The target is a nucleotide pyrophosphohydrolase from a Candidatus Bathyarchaeota archaeon.

Target sequence: MSPCTFNEAKRLVRELVKAKGFPDDESALTQKLLWAFVELGEAADAYKKGESWNIISEELVDAIFYILDFIGLVEKTQGIEIDVDKIFLEKWKKNMERPKQYGQRRDIKRQNPSENSIEL

Starting nanobody, numbered sequentially along the chain: QVKLQESGGGLVQPGESLTLSCAVSVRFSRNYIVGWYRQAPGKQREMVASILSNGLLFYLDSVKGRFTVSRDNTKNTVKLQMNSLKPEDTAIYYCNANLKQGLGSENYWGQGTQVTVSS

Modelled complex:
Amino acid sequence: MSPCTFNEAKRLVRELVKAKGFPDDESALTQKLLWAFVELGEAADAYKKGESWNIISEELVDAIFYILDFIGLVEKTQGIEIDVDKIFLEKWKKNMERPKQYGQRRDIKRQNPSENSIEL
Amino acid sequence: QVKLQESGGGLVQPGESLTLSCAVSVRFSRNYIVGWYRQAPGKQREMVASILSNGLLFYLDSVKGRFTVSRDNTKNTVKLQMNSLKPEDTAIYYCNANLKQGLGSENYWGQGTQVTVSS
């Protein structure tokens, strides 16, 4: 029962797709993303209806399955490697380092002579 | 299996409109996504518009504001209203139903209908 990294979860999802013979060519790319939207919608609906946190969490995990499946299919069809764990950590670090912009939102991304906040 | 039958294609001038229709052999349910794809000569098939099982609509960026997808749950039909047609919209248009199967899905395709926008 070891923790699963995002890359490991991706590999497990791709193994499932292969073992079950689900569509696994470029034509399935868009549809995997669309099903992720459906599962997020199911989670939101469950939340609105007051269903249990376990049910809501299962719908969210289903969305994660489709997201990871999409990433893996991109790797297969484009012949590239996508290191999800590295991307996650890099985005996390970048966002932790971004200065907080409280109360001053007029020019988040514009150039100015004395601009001293971030940008976006 | 799911059978799909398109109609409504043809030859039109730039700026004109067409309505594509697709009869689907099964009742619409939460288990499938329906919509339209197109394939121009020498190009890969691309999604044009989809209706998710929860009712959300998704469009290819180049057709937003010009095309409208809809479905009629009583008649089991999917329609694509195409306004302000441009030569780059010339393609074979395919009706699609994508049926959820566990954590995967399967595609069912119509035979396609040709849309040609002359220049």

Every structure and outcome here is a computed view of the interface, not a laboratory measurement.

## Design 1: N31→K and L56→Y

What happens with N31→K in the binder's CDR1 and L56→Y in CDR2, where N31 only grazes target W35 and L56 has no steady partner?

The design ranks far better than the start and becomes the reference, the best design so far and the base for further edits. K31 lies against target W35 and E42 and forms salt bridges with E39 and E59, while Y56 meets target F37. A positive charge among acids and a ring beside a ring could both contribute.

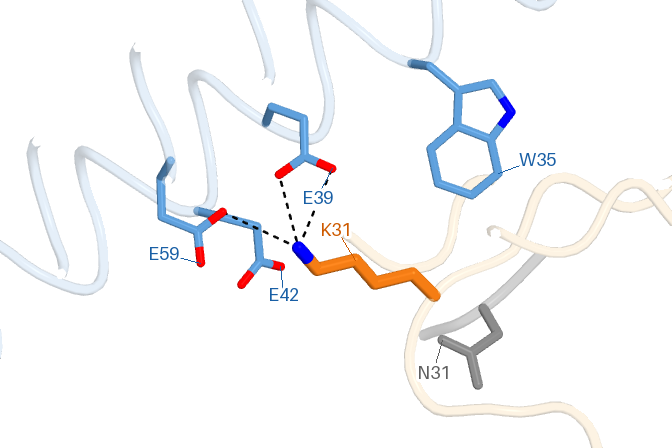
N31→K beside target W35, E39, E42 and E59, with the old side chain gray, the new one orange and target residues blue. These views use one predicted model apiece and draw its polar contacts as dashes; the text follows the consensus of the predictions, so the two can differ.

## Design 2: S53→N and G104→Q

Binder S53 in CDR2 brushes target V38, and the backbone of G104 in CDR3 hydrogen-bonds to target Y66. How do S53→N and G104→Q fare?

They are predicted to weaken binding and are dropped. N53 hydrogen-bonds to target E42, and Q104 rests on target F22 without the Y66 bond. Binder Y56, Q101 and L103 each lose some packing, which may outweigh the gains.

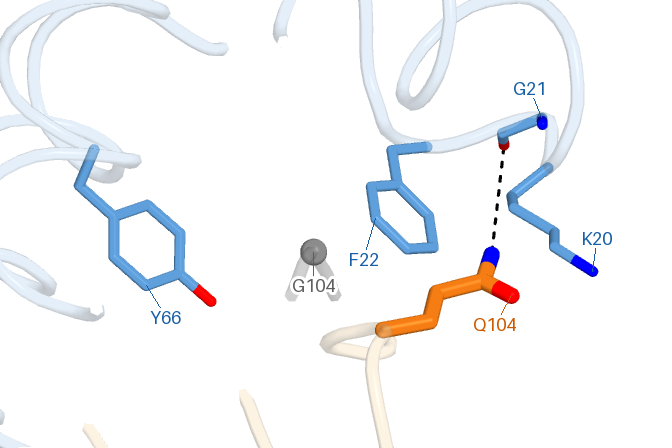
G104→Q with target K20, G21, F22 and Y66.

## Design 3: L99→E and G104→Y

What about L99→E and G104→Y in CDR3, replacing a leucine that skims target W35 and the glycine bonded to target Y66?

This pair ranks worse, so the reference stays. E99 remains peripheral, while Y104 gives up the backbone bond and touches target F22, which binder Q101 releases. The ring seems to take over a neighbor's contact instead of adding one.

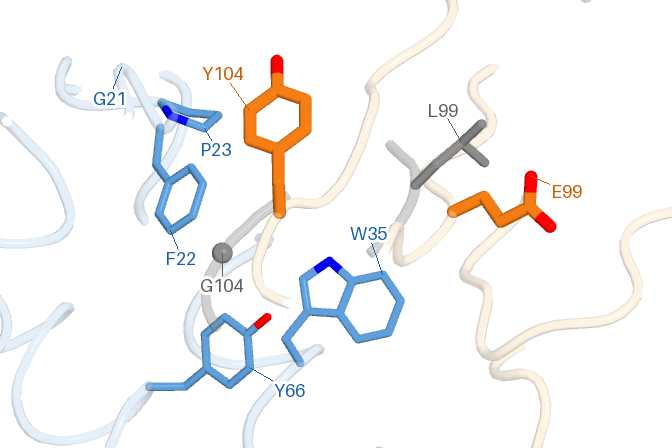
G104→Y and L99→E with target G21, F22, P23, W35 and Y66.

## Design 4: N98→K and G104→F

In CDR3, N98 hydrogen-bonds to target Q31 and W35, and G104 to target Y66. What follows from N98→K and G104→F?

Predicted binding weakens, and neither edit is kept. K98 touches the same partners without hydrogen bonds, and F104 leans on target K20 and F22. Binder Y37 and N96 also lose their bonds to target Q31, suggesting a disturbed polar network.

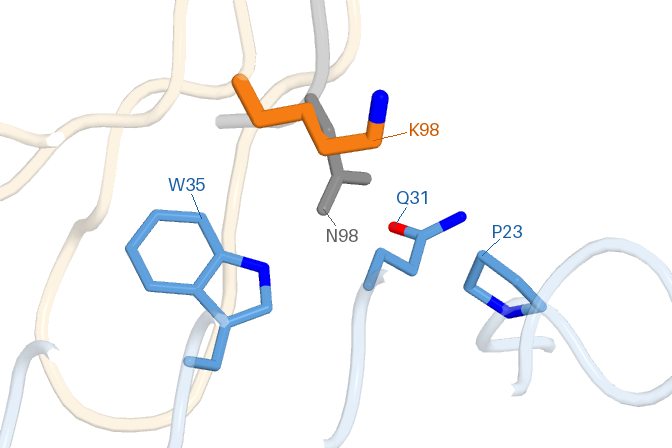
N98→K with target P23, Q31 and W35.

## Design 5: L52→F and Q101→W

How does the interface take L52→F and Q101→W, given that L52 in CDR2 sits against target L34, F37 and V38, and Q101 in CDR3 against target F22?

The design ranks far worse and is set aside. Both rings keep the old partners, but binder M47, F58 and N96 lose contacts with target T30, L34 and Q31, respectively. The added bulk may shift the nanobody on the target.

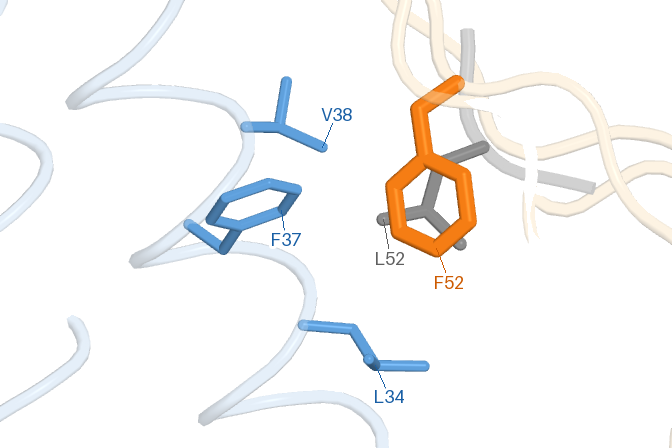
L52→F with target L34, F37 and V38.

## Design 6: I33→Y and N96→L

Binder I33 in CDR1 nestles against target L34 and W35, and N96 in CDR3 hydrogen-bonds to target Q31. What do I33→Y and N96→L do?

They rank far worse, leaving the reference unchanged. The model cannot place this binder reliably, so there are no contacts to interpret. Crowding by tyrosine and the loss of asparagine's hydrogen-bonding amide are both possible causes.

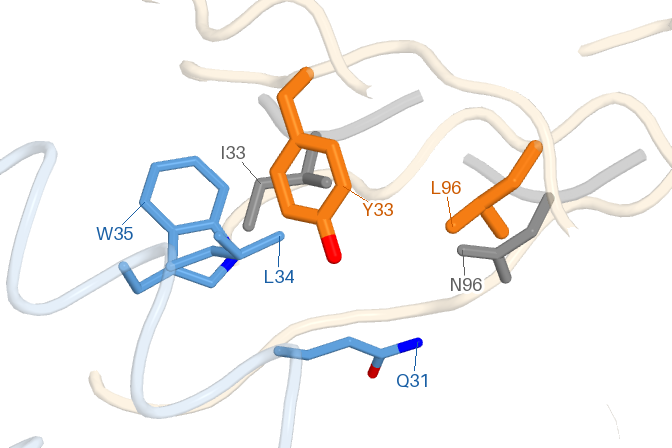
I33→Y and N96→L with target Q31, L34 and W35.

## Design 7: L52→Q and S105→F

What if L52→Q changes the leucine facing target L34, F37 and V38, while S105→F changes a CDR3 serine touching target W35?

Binding is predicted to weaken, and the reference holds. F105 spreads over target P23, Q31, K32 and W35, but Q52 loses target L34. A polar amide on this hydrophobic patch may cost more than the ring gains.

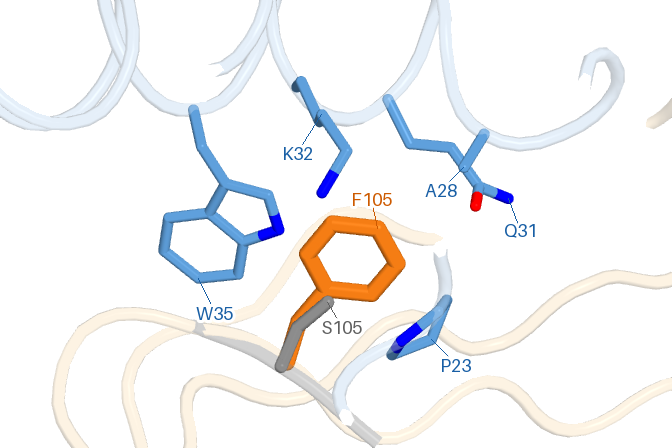
S105→F with target P23, A28, Q31, K32 and W35.

## Design 8: L52→V and Y56→D

Binder L52 covers target L34, F37 and V38, and binder Y56 shares F37. Where do L52→V and Y56→D leave the design?

It ranks worse and is not kept. V52 retains only target V38, D56 hardly reaches target F37, and binder K31 trades its salt bridges to target E39 and E59 for E42. Thinner cover of the hydrophobic patch is a likely cost.

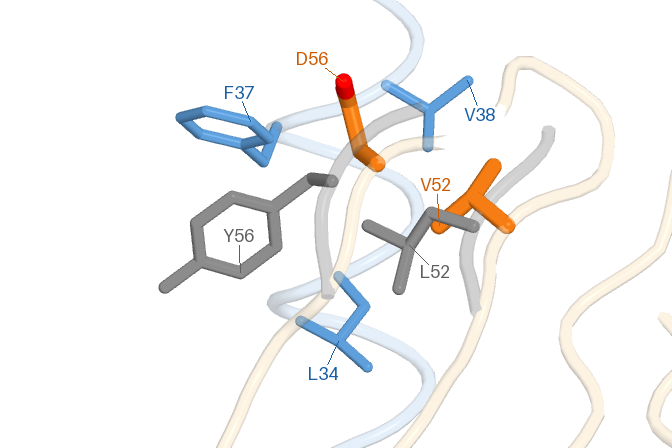
L52→V and Y56→D with target L34, F37 and V38.

## Design 9: K31→N and Y56→F

Binder K31 engages target W35, E39, E42 and E59, and Y56 rests on target F37. What comes of K31→N with Y56→F?

Predicted binding weakens sharply, so K31 and Y56 stay. F56 still meets target F37, whereas N31 has no salt bridges and only grazes target W35. That points to the lost charge, although the tyrosine hydroxyl is not tested separately.

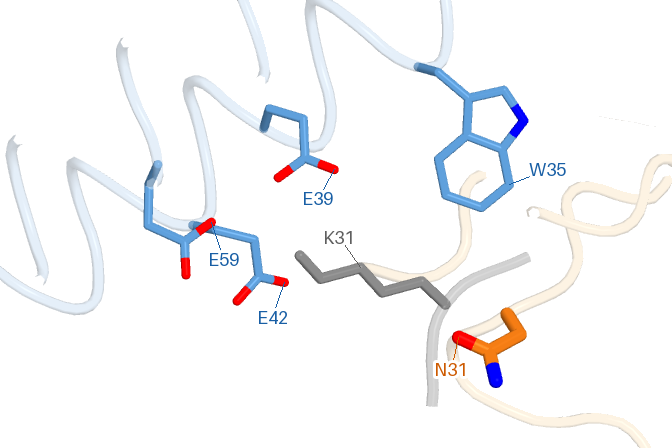
K31→N with target W35, E39, E42 and E59.

## Design 10: S53→T and Q101→E

How do S53→T and Q101→E compare with the serine that brushes target V38 and the glutamine that lies on target F22?

The pair is predicted to strengthen binding, and this design becomes the reference. T53 and E101 make much the same contacts as before, while binder K31 gains a salt bridge with target E42. Contacts at the edited positions do not explain the gain.

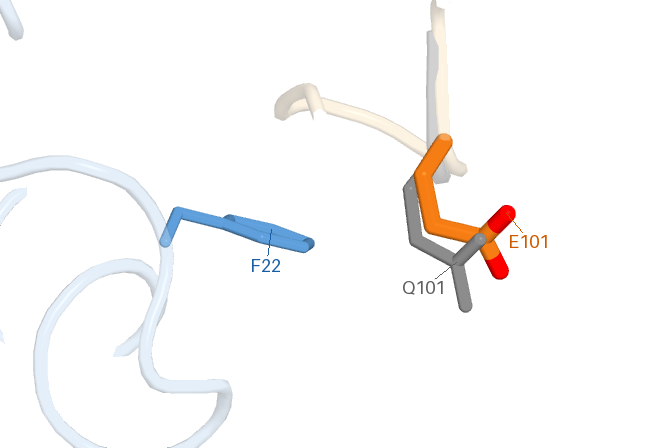
Q101→E with target F22.

## Design 11: K31→D and N98→F

Binder K31 now touches target W35 and pairs with E42, while N98 contacts target Q31 and hydrogen-bonds to W35. What is the effect of K31→D and N98→F?

The design ranks far worse than the new reference and is dropped. No dependable binding geometry emerges. Aspartate may be repelled by the target's glutamates, and phenylalanine cannot supply asparagine's hydrogen bonds.

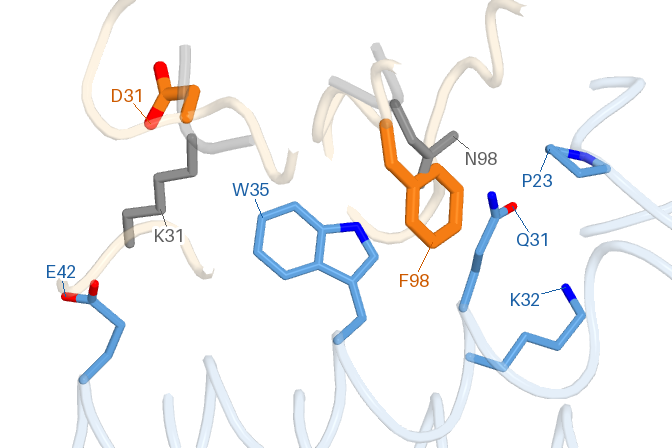
N98→F and K31→D with target P23, Q31, K32, W35 and E42.

## Design 12: N98→V and E101→R

What do N98→V and E101→R bring, in place of the asparagine at target Q31 and W35 and the glutamate on target F22?

They are predicted to weaken binding greatly, and the reference stands. V98 keeps both neighbors but lacks the W35 hydrogen bond, and R101 finds no stable partner. The salt bridge from binder K31 to target E42 also disappears, so several losses probably add up.

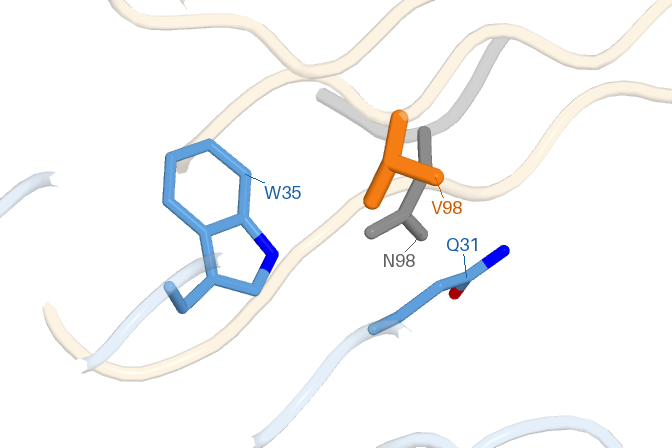
N98→V with target Q31 and W35.

## Design 13: L52→Y and L103→I

Binder L52 contacts target L34, F37 and V38, and L103 in CDR3 reaches target L16, D62 and F65. How do L52→Y and L103→I rank?

They rank far worse and are discarded. Y52 hydrogen-bonds to target E42 but leaves L34 and F37, while I103 exchanges target D62 for F22. Binder K31 loses its salt bridge to E42, perhaps because the tyrosine competes for it.

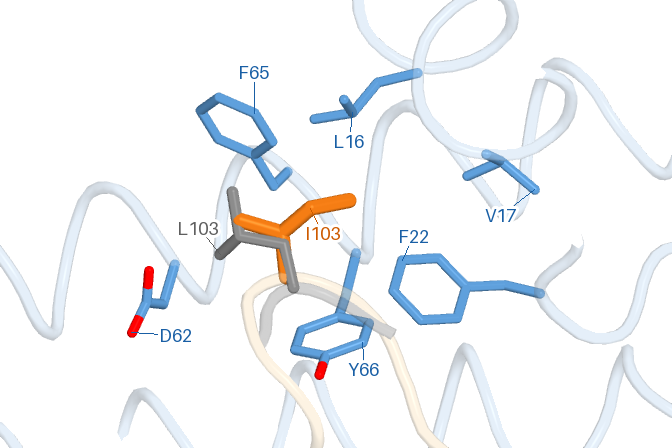
L103→I with target L16, V17, F22, D62, F65 and Y66.

## Design 14: N96→Q and L103→I

What if L103→I, at the site formed by target L16, D62 and F65, comes instead with N96→Q, lengthening the side chain bonded to target Q31?

The ranking is far worse, and neither edit carries forward. The modelled placement is too uncertain to show why. Both edits are conservative, which hints that exact shape matters at one or both positions.

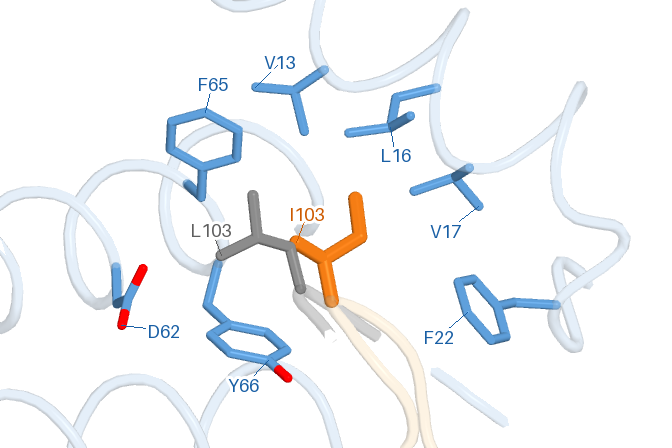
L103→I with target V13, L16, V17, F22, D62, F65 and Y66.

## Design 15: G104→R and S105→G

Binder G104 bonds through its backbone to target Y66, and S105 touches target W35. What happens when G104→R and S105→G move the glycine along by one?

Much weaker binding is predicted, so the reference remains. R104 lies on target F22, which binder E101 releases, and G105 only skims target P23 and W35. Like the other replacements at 104, arginine loses that position's Y66 bond, suggesting that the loop relies on glycine's small size or flexibility there.

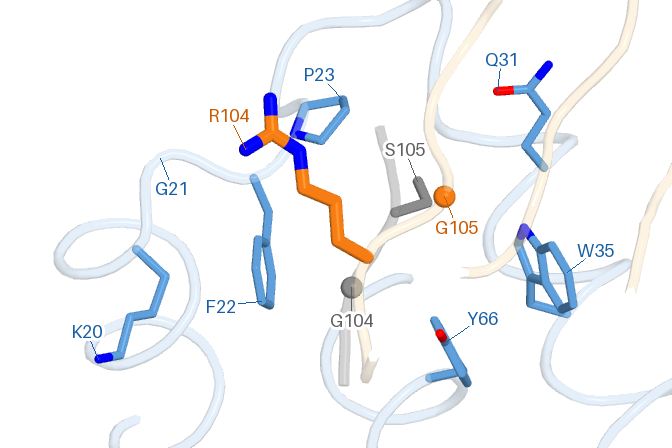
G104→R and S105→G with target K20, G21, F22, P23, Q31, W35 and Y66.

## Design 16: K100→R and E101→L

In CDR3, K100 lies along target W35, pairs with E39 and hydrogen-bonds to Y66, while E101 touches target F22. How do K100→R and E101→L fare?

The design ranks far worse and is not adopted. R100 bridges target E39 and E42 but loses Y66, and L101 stays on target F22. Binder K31 loses its W35 contact and E42 salt bridge, so arginine may be intruding on its site.

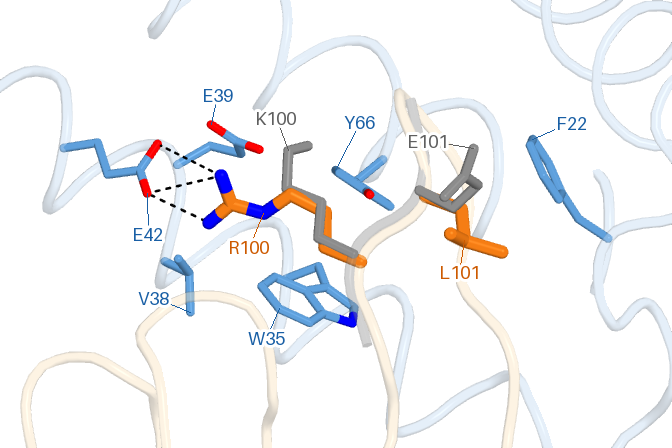
K100→R and E101→L with target F22, W35, V38, E39, E42 and Y66.

## Design 17: I33→M and L52→V

Binder I33 touches target L34 and W35, and L52 touches target L34, F37 and V38. What results from I33→M and L52→V?

Predicted binding strengthens, and both edits enter the reference. M33 adds target Q31, V52 only brushes target L34 and V38, and framework Y37 and M47 gain contacts with target S27 and Q31, respectively. Valine may make room for methionine and a closer framework fit. Since L52→V ranks worse alongside Y56→D, its value may depend on its neighbors.

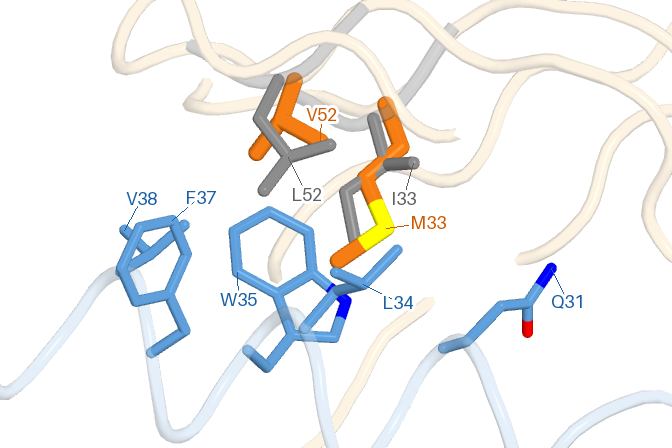
I33→M and L52→V with target Q31, L34, W35, F37 and V38.

## Which design ranks highest?

Design 17 does, ranking far better than the start with a confidently predicted interface. It carries N31→K, I33→M, L52→V, S53→T, L56→Y and Q101→E.

Its sequence: QVKLQESGGGLVQPGESLTLSCAVSVRFSRKYMVGWYRQAPGKQREMVASIVTNGYLFYLDSVKGRFTVSRDNTKNTVKLQMNSLKPEDTAIYYCNANLKEGLGSENYWGQGTQVTVSS

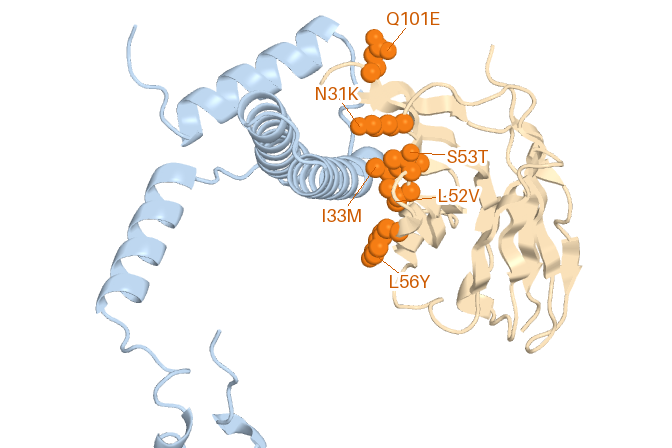
The whole final complex, with the target pale blue, the binder pale orange and side chains that differ from the start as orange spheres.

## What does this target want from a binder?

The predictions favor lysines at binder positions 31 and 100, lying against target W35 with their charges near E42 and E39. Around target Q31, they favor hydrogen bonds from binder Y37 and the short amides N96, N98 and N107.

On the target's hydrophobic stretch of L34, F37 and V38, the preferred binder combination is flexible M33, compact V52 and T53, and aromatic Y56 and F58. Framework Q44 and M47 extend the interface to target E26 and T30. In CDR3, the predictions favor E101 on target F22, L103 against target L16 and F65, and G104 with its backbone bonded to target Y66.

Edits come in pairs, so single-position preferences are inferences. Still, the predictions argue against removing the positive charge at binder position 31, placing a ring or a polar amide at 52, or replacing N96, N98, K100, L103 or G104. They also disfavor new contacts that come at a neighbor's expense.